Researcher: A lone histidine sits on a strand in this site, among arginines, methionines and leucines from the surrounding fold. The target is the PTS system fructose-specific EIIABC component from a Lentisphaerota bacterium.

Its sequence is: MSKVSFTKYLTKDSIMILHGQDKKSIFDQMVARVADVAHLDRDVVSRLVWKRENMMPTGVGQGLGLPHIRVERMDEPVILVGVCANPVADYETQDGNPVRVIVFIAADDADQEGYLGLLSSVSAKMRNAALVEEILENITKPAQILKLVKD

The starting minibinder, 66 residues long, is: MSKNISFLEKFFEELKNYPYTSGSDKQFDKLFFAQLKQALVIDATSESEKEEIEEMSDEYIDEIDQ

The predicted pose of the binder on its target:
Amino acid sequence: MSKVSFTKYLTKDSIMILHGQDKKSIFDQMVARVADVAHLDRDVVSRLVWKRENMMPTGVGQGLGLPHIRVERMDEPVILVGVCANPVADYETQDGNPVRVIVFIAADDADQEGYLGLLSSVSAKMRNAALVEEILENITKPAQILKLVKD
Amino acid sequence: MSKNISFLEKFFEELKNYPYTSGSDKQFDKLFFAQLKQALVIDATSESEKEEIEEMSDEYIDEIDQ
Repeated sequence: MSKVSFTKYLTKDSIMILHGQDKKSIFDQMVARVADVAHLDRDVVSRLVWKRENMMPTGVGQGLGLPHIRVERMDEPVILVGVCANPVADYETQDGNPVRVIVFIAADDADQEGYLGLLSSVSAKMRNAALVEEILENITKPAQILKLVKD
Repeated sequence: MSKNISFLEKFFEELKNYPYTSGSDKQFDKLFFAQLKQALVIDATSESEKEEIEEMSDEYIDEIDQ
């Protein structure tokens, strides 16, 4: 399937503990980090993520949210793993379960195959329901969360 | 064949051979596939490509339930 997993782009700084109970607050935290890491205009990143979210909510189900955007002239992907301290009340999901773990993908607009490969690699890891539970159990230990996702 | 159609075929072929061990992993992949379909539809360059993506995706989702 994918030749490059999303986990290749993760470091300890990619793990965020997210605070707030509404989607806007959660997205604001992740957008700010993506913009900072990628040296992008925060307003551009915000507009792209909300444009994507408004087409079809990115709440996959079984605890996972998967906001994903393509950005012009992006040297390498920026990927964050956010862990929600509280359920996010207005983050719609396909199965009704609240989002507790978010994988945020920002990738270069010109590399469609790479982008789709990153998306598909998320399923290879996150289909394991025990992983979401283990991530939540380790919410105070970002280094352990990184180890769990990369394993 | 477009790169999007080729990718979709490769992704489904991998899922078809995946040794699902629980209902939750199969259900997750069905939910994930809807997200992948949307990403491909957004990128489609013609109405014909978009229609093919949607038709193939619907067929694949039904087969996962088998």

How do they meet?

Modeller: The binder's second helix lies across the site, while its first helix and the connecting loop add contacts along the target's Gln112 to Arg127 stretch. All structures and outcomes here are computed rather than measured, with each effect coming from a comparison of predicted interfaces. Every candidate is judged against the parent sequence, meaning the best design so far.

Researcher: Take N4L, D25E and F28H together. Binder Asn4 hydrogen-bonds to target Gln112, Asp25 rests against target Arg127, and Phe28 lies among the target's Gln62, Leu64, Ser123, Met126 and Arg127.

Modeller: That combination is predicted to weaken binding greatly. The binder has no reliable placement, so there are no new contacts to read, and this candidate cannot separate the three replacements.

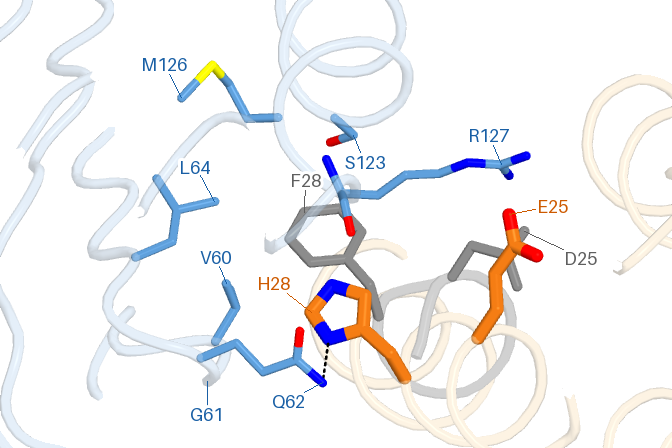
F28H and D25E near target Gln62, Met126 and Arg127, with old side chains gray, new ones orange and target residues blue. Only one of the repeated predictions is pictured each time, with dashes for its possible hydrogen bonds; only those that persist from model to model count as bonds in the text.

Researcher: What about D25E, L31T and Q35I? Binder Asp25 touches target Arg127, and Leu31 meets target Val60, Gln94 and Asp95. Binder Gln35 hydrogen-bonds to the target's Arg52 and Pro57 backbone.

Modeller: They are predicted to be very damaging. Glu25 only grazes target Gln62, and Thr31 loses target Asp95. Ile35 lies against target Met56, Thr58 and Val60 and has a backbone hydrogen bond to Arg52, but none to Pro57. Any of these changes could contribute.

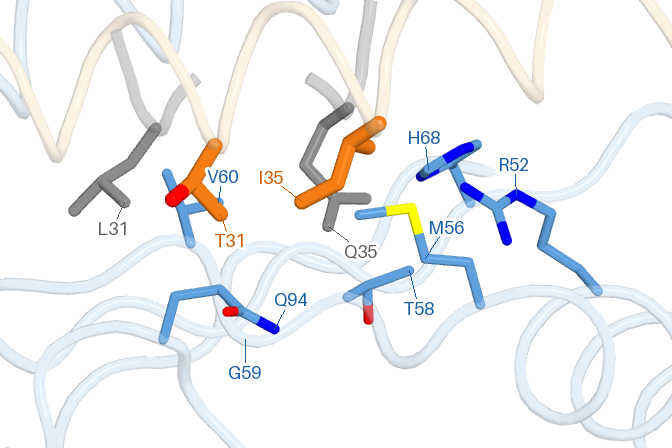
Q35I and L31T with target Arg52, Thr58, Val60 and Gln94.

Researcher: And F28H alone, changing the ring between the target's Gln62 loop and Arg127 helix?

Modeller: Predicted binding is far weaker, and no dependable bound arrangement emerges. Histidine is smaller and more polar than phenylalanine, so it probably fills this hollow poorly.

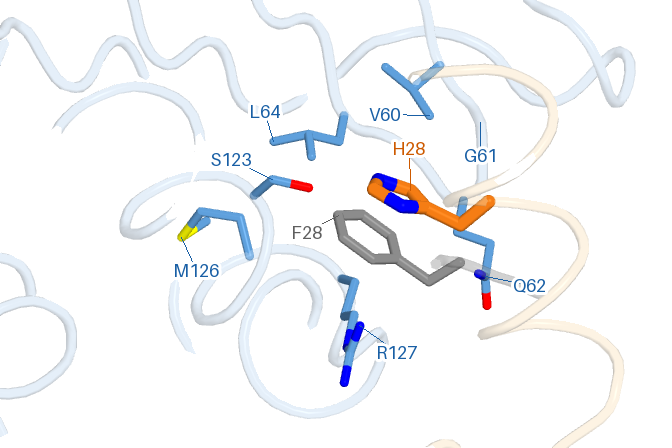
F28H amid target Gln62, Leu64, Met126 and Arg127.

Researcher: Consider N4Q, F28M and L31I. Binder Asn4 bonds to target Gln112, Phe28 occupies that hollow, and Leu31 touches target Val60, Gln94 and Asp95.

Modeller: This candidate is predicted to weaken binding sharply. Gln4 keeps the hydrogen bond, but Met28 retains only target Gln62, and Ile31 loses target Asp95. Shape seems to matter as well as hydrophobicity, though no single replacement can take the blame.

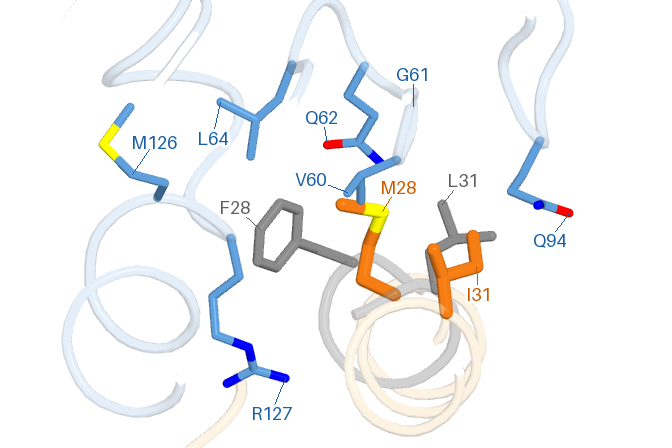
F28M and L31I beside target Val60, Gln62 and Gln94.

Researcher: Binder Asp29 forms a salt bridge with target Arg127. What does D29L do?

Modeller: It is predicted to be highly damaging. Leu29 merely brushes target Ser123. The likely cost is the salt bridge, since leucine offers no negative charge to pair with the arginine.

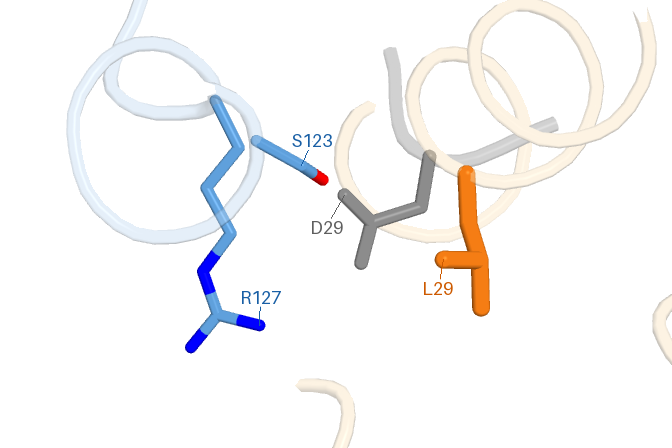
D29L next to target Ser123 and Arg127.

Researcher: How do D25H, F32V and A34S fare? Binder Asp25 touches target Arg127, Phe32 sits against target Leu66, Leu119, Ser120 and Ser123, and Ala34 skims target Met56 and Gln94.

Modeller: Binding is predicted to weaken severely, with the complex too uncertain to describe. Valine could leave a gap where the ring sits, but the other replacements may contribute too.

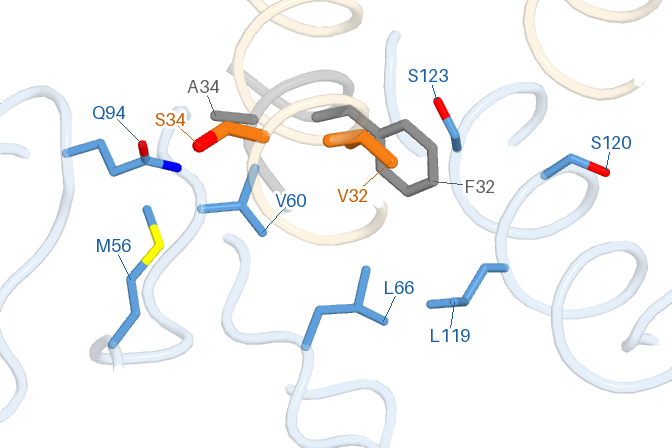
F32V and A34S with target Met56, Leu66, Leu119 and Ser120.

Researcher: Suppose the replacements are F7Y, L36F and L40Y. Binder Phe7 covers target Leu116 and Gly117. That same leucine touches binder Leu40 and, faintly, Leu36.

Modeller: Together they are predicted to be very damaging, and the binder finds no convincing position. All three enlarge side chains around target Leu116, so crowding is plausible.

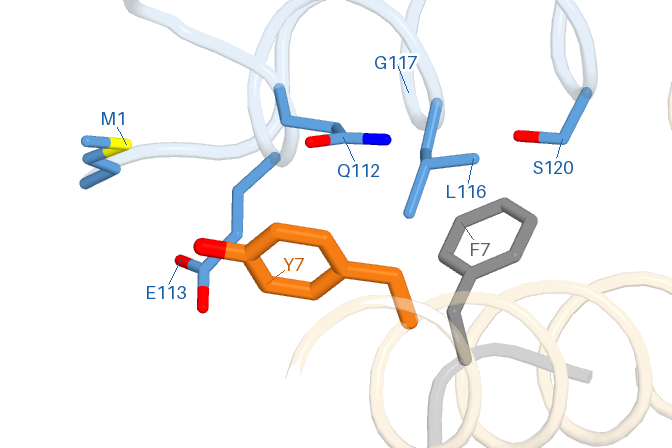
F7Y near target Leu116, Gly117 and Ser120.

Researcher: What about S24G, D25E and Q38V? Binder Ser24 makes a backbone hydrogen bond to target Gln62, Asp25 touches target Arg127, and Gln38 rests on target Met56.

Modeller: This set is predicted to strengthen binding, and all three replacements enter the parent sequence. Gly24 only grazes target Gln62, Glu25 stays against target Arg127, and Val38 touches target Arg52 as well as Met56. A nonpolar side chain may suit that patch, although its share of the gain is not isolated.

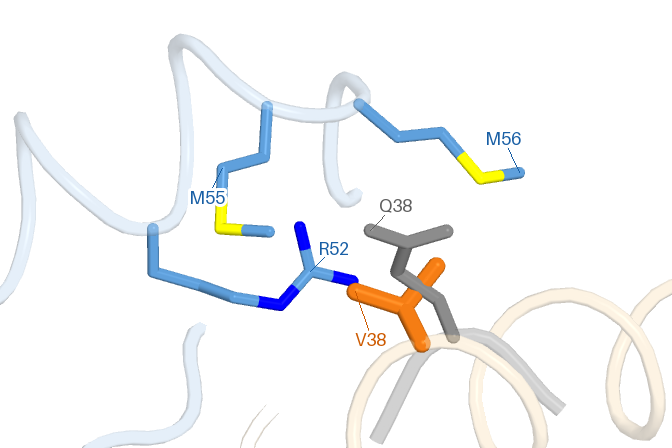
Q38V beside target Arg52, Met55 and Met56.

Researcher: With binder Val38 now against target Arg52 and Met56, what follows from V38L?

Modeller: It is predicted to be advantageous, so the parent sequence takes Leu38. The leucine keeps both contacts and reaches target Met55, probably because its extra length covers more of the methionine surface. Nearby, binder Ala34 settles on target Met56, and binder Gln35 trades target Thr58 for His68, the site's histidine.

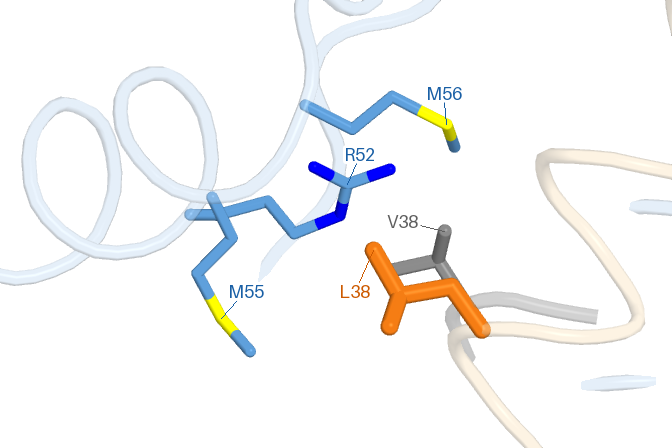
V38L with target Arg52, Met55 and Met56.

Researcher: Take Q35E, L40Y and D43Y. Binder Gln35 bonds to target Arg52 and Pro57, Leu40 touches target Leu116, and Asp43 forms a salt bridge with target Arg70.

Modeller: The prediction is much weaker binding, without a trustworthy complex. Glutamate's charged side chain cannot donate a hydrogen bond to a backbone carbonyl, Tyr40 adds bulk, and Tyr43 removes a charge. Each is a possible cause.

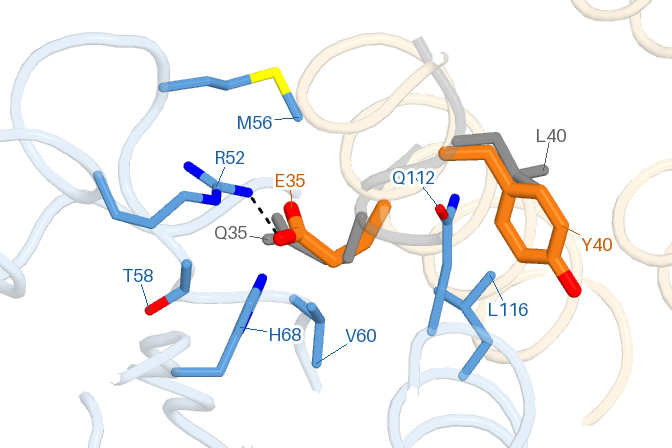
Q35E and L40Y near target Arg52, His68 and Leu116.

Researcher: And L15Y, A34M and A39T? Binder Leu15 skims target Arg127, Ala34 touches target Met56, and Ala39 has a backbone hydrogen bond to target Gln112.

Modeller: They are predicted to be strongly damaging. Tyr15 hydrogen-bonds to target Ser123, Thr39 bonds to target His68 and touches Tyr115, and Met34 hardly reaches target Met56 or Gln94. Some packing disappears elsewhere, including binder Leu36 on target Leu116. The contacts give no clear explanation, and they show that new hydrogen bonds need not improve a design.

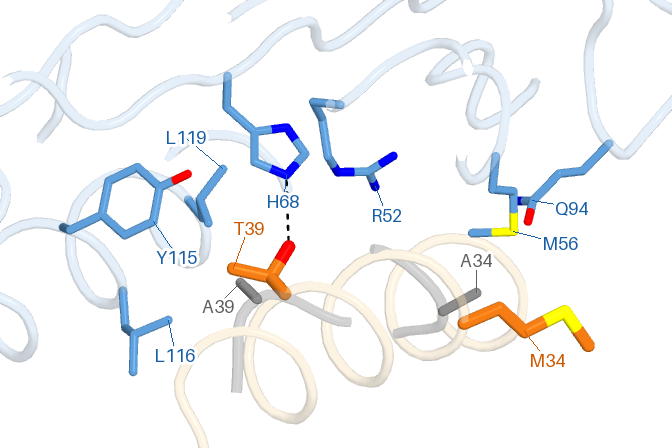
A39T and A34M with target Met56, His68 and Tyr115.

Researcher: Binder Phe7 lies against target Met1, Leu116 and Gly117 in the parent sequence. What happens with F7N?

Modeller: It is predicted to weaken binding considerably. Asn7 hydrogen-bonds to target Gln112 and touches Glu113 instead. A small amide apparently cannot make up for the ring's cover over the leucine and glycine.

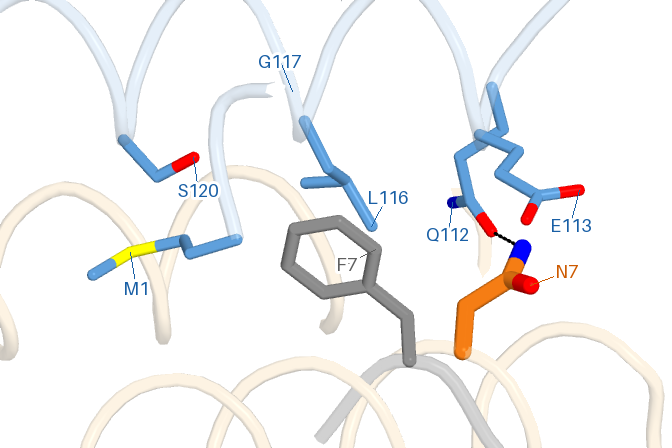
F7N beside target Gln112, Glu113, Leu116 and Gly117.

Researcher: What of Q35I by itself? Binder Gln35 bonds to the target's Arg52 and Pro57 backbone while touching its Val60 and His68.

Modeller: A large weakening of binding is predicted. Ile35 touches only target Thr58, and the glutamine's hydrogen bonds are gone. This spot seems to need an amide, which can both accept from arginine and donate to a carbonyl.

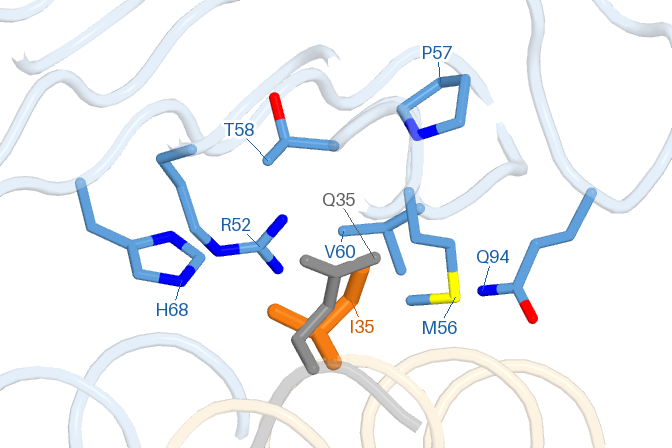
Q35I among target Arg52, Pro57, Thr58 and His68.

Researcher: How does F28H behave in the current parent sequence, where binder Phe28 touches target Val60 and Gly61 alongside its original neighbours?

Modeller: Here too it is predicted to be very damaging. This time there is a modelled placement, with His28 hydrogen-bonding to the target's Val60 backbone and Ser123, but losing its Gly61, Gln62, Leu64 and Met126. Those polar bonds seem a poor exchange for the phenyl ring's packing.

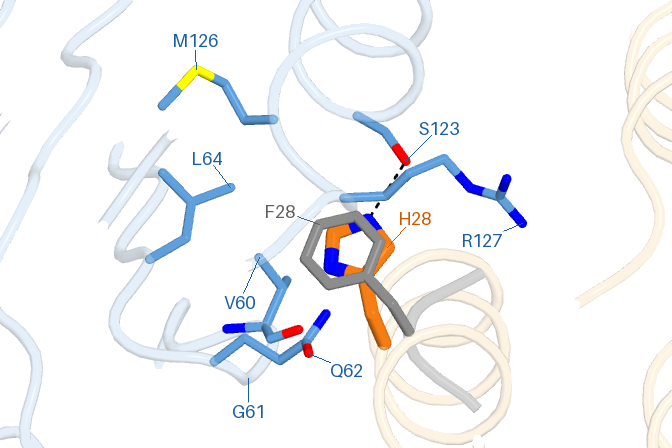
F28H with target Val60, Leu64, Ser123 and Met126.

Researcher: Binder Ile42, in the second helix, rests on target Met55. What about I42P?

Modeller: Binding is expected to weaken greatly, and the binder's position becomes uncertain. Proline lacks the backbone hydrogen that a helix uses, so the cause may be distortion as much as a lost contact.

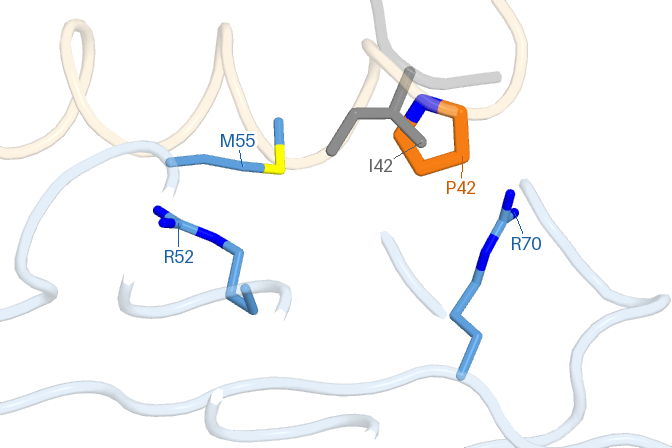
I42P near target Arg52, Met55 and Arg70.

Researcher: And L38R, where the binder's leucine spans target Arg52, Met55 and Met56?

Modeller: That is predicted to be severely damaging. Arg38 keeps only target Met56. A positive charge probably sits badly beside the target's arginine, which fits a patch that prefers leucine's nonpolar reach.

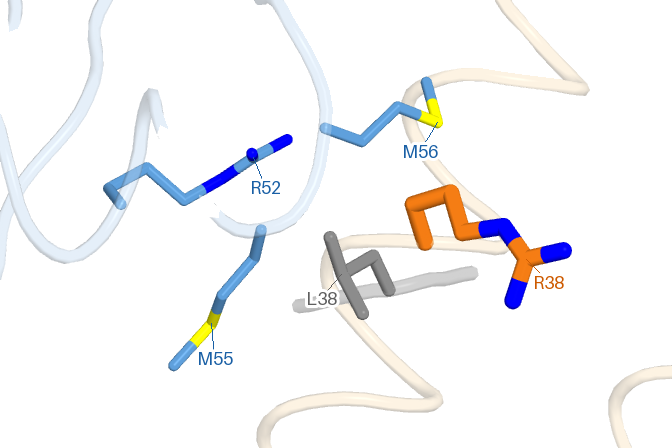
L38R beside target Arg52, Met55 and Met56.

Researcher: What does F28A do in the hollow lined by target Leu64, Met126 and Arg127?

Modeller: It is predicted to weaken binding drastically, leaving no credible docked structure. A methyl group presumably leaves the hollow empty. Like the histidine and methionine candidates, this points to a need for a large, flat, nonpolar side chain.

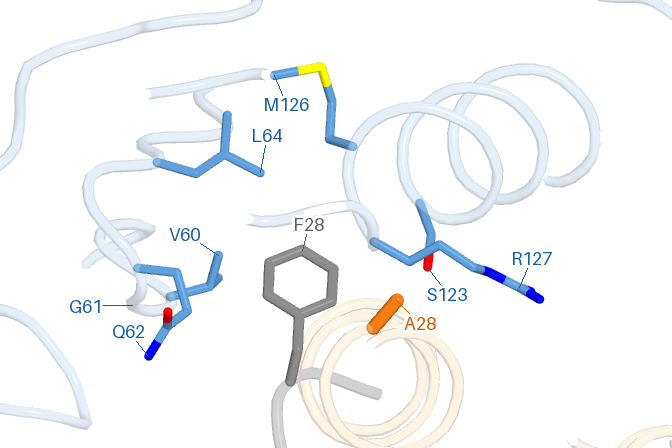
F28A amid target Gln62, Leu64, Met126 and Arg127.

Researcher: Binder Leu31 contacts target Val60, Gln94 and Asp95. How does L31A fare?

Modeller: Modelled binding is much weaker. Ala31 still touches target Val60 and Gln94 but misses Asp95, and binder Gln35 loses its packing on target Val60 and His68. Threonine and isoleucine also miss that aspartate, suggesting that leucine's reach and shape matter.

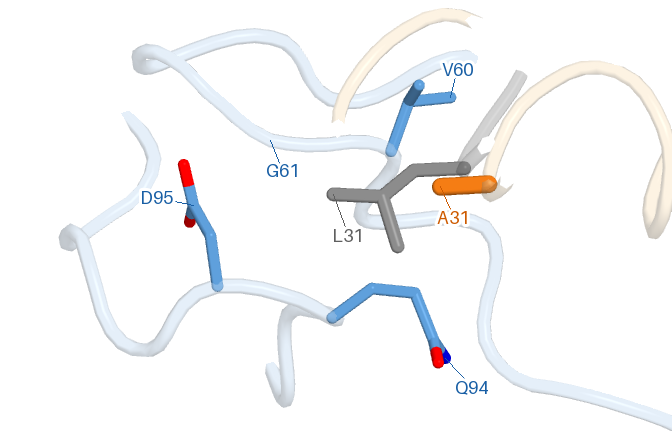
L31A with target Val60, Gln94 and Asp95.

Researcher: Consider F7N, Q35I and L36V. Binder Phe7 and Leu36 both touch target Leu116, and binder Gln35 bonds to target Arg52 and Pro57.

Modeller: The combination is predicted to be highly damaging. Asn7 bonds to target Gln112, Ile35 has a backbone bond to target Arg52 but none to Pro57, and Val36 shifts to target Leu119. F7N and Q35I are each unfavorable alone, so this says little about L36V.

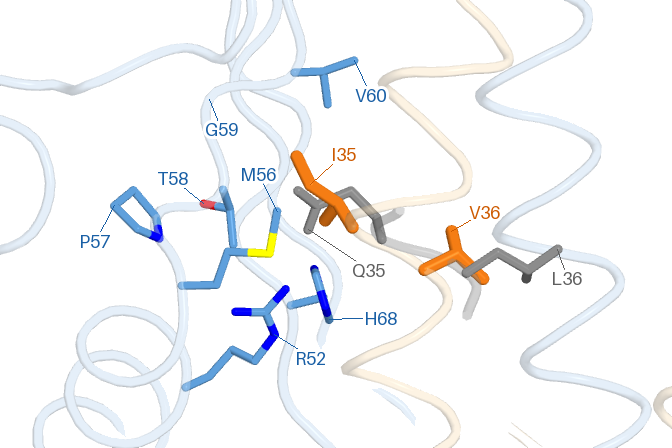
Q35I and L36V near target Arg52, Pro57, Thr58 and Val60.

Researcher: Which design comes out best overall?

Modeller: The one carrying S24G, D25E and Q38L, the last reached by way of valine. It is predicted to bind far more strongly than the starting design, and its interface is modelled with confidence.

Its sequence is: MSKNISFLEKFFEELKNYPYTSGGEKQFDKLFFAQLKLALVIDATSESEKEEIEEMSDEYIDEIDQ

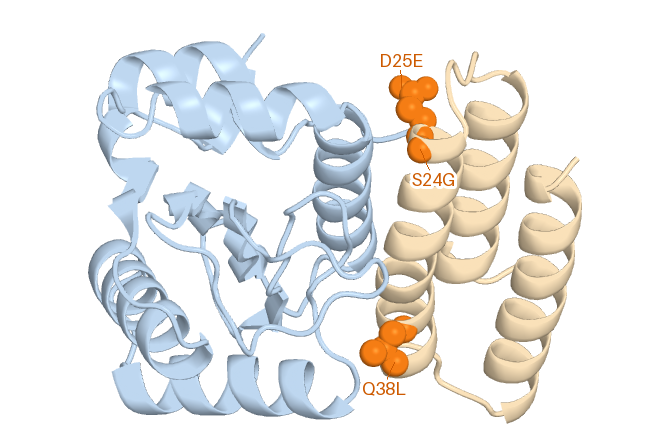
The whole final complex, with the target pale blue, the binder pale orange and side chains that differ from the start as orange spheres.

Researcher: What does this target want from a binder?

Modeller: The predictions favor a helix with closely fitted nonpolar side chains and a few specific polar partners. On the binder, that means phenylalanine at 28 for the hollow by target Leu64 and Met126, leucine at 31 between target Val60 and Asp95, and leucine at 38 over target Met55 and Met56. From the first helix, phenylalanine at 7 covers target Leu116 and Gly117.

The favored polar partners are glutamine at 35, for target Arg52 and the Pro57 backbone, and aspartate at 29, for target Arg127. Binder Phe32 and Asp43 also look worth keeping, though they change only in mixed candidates.

The predictions argue against shrinking the nonpolar anchors or making them polar, even in return for new hydrogen bonds. They also disfavor nonpolar replacements at binder positions 29 and 35, a positive charge at 38, and proline at 42 in the contacting helix.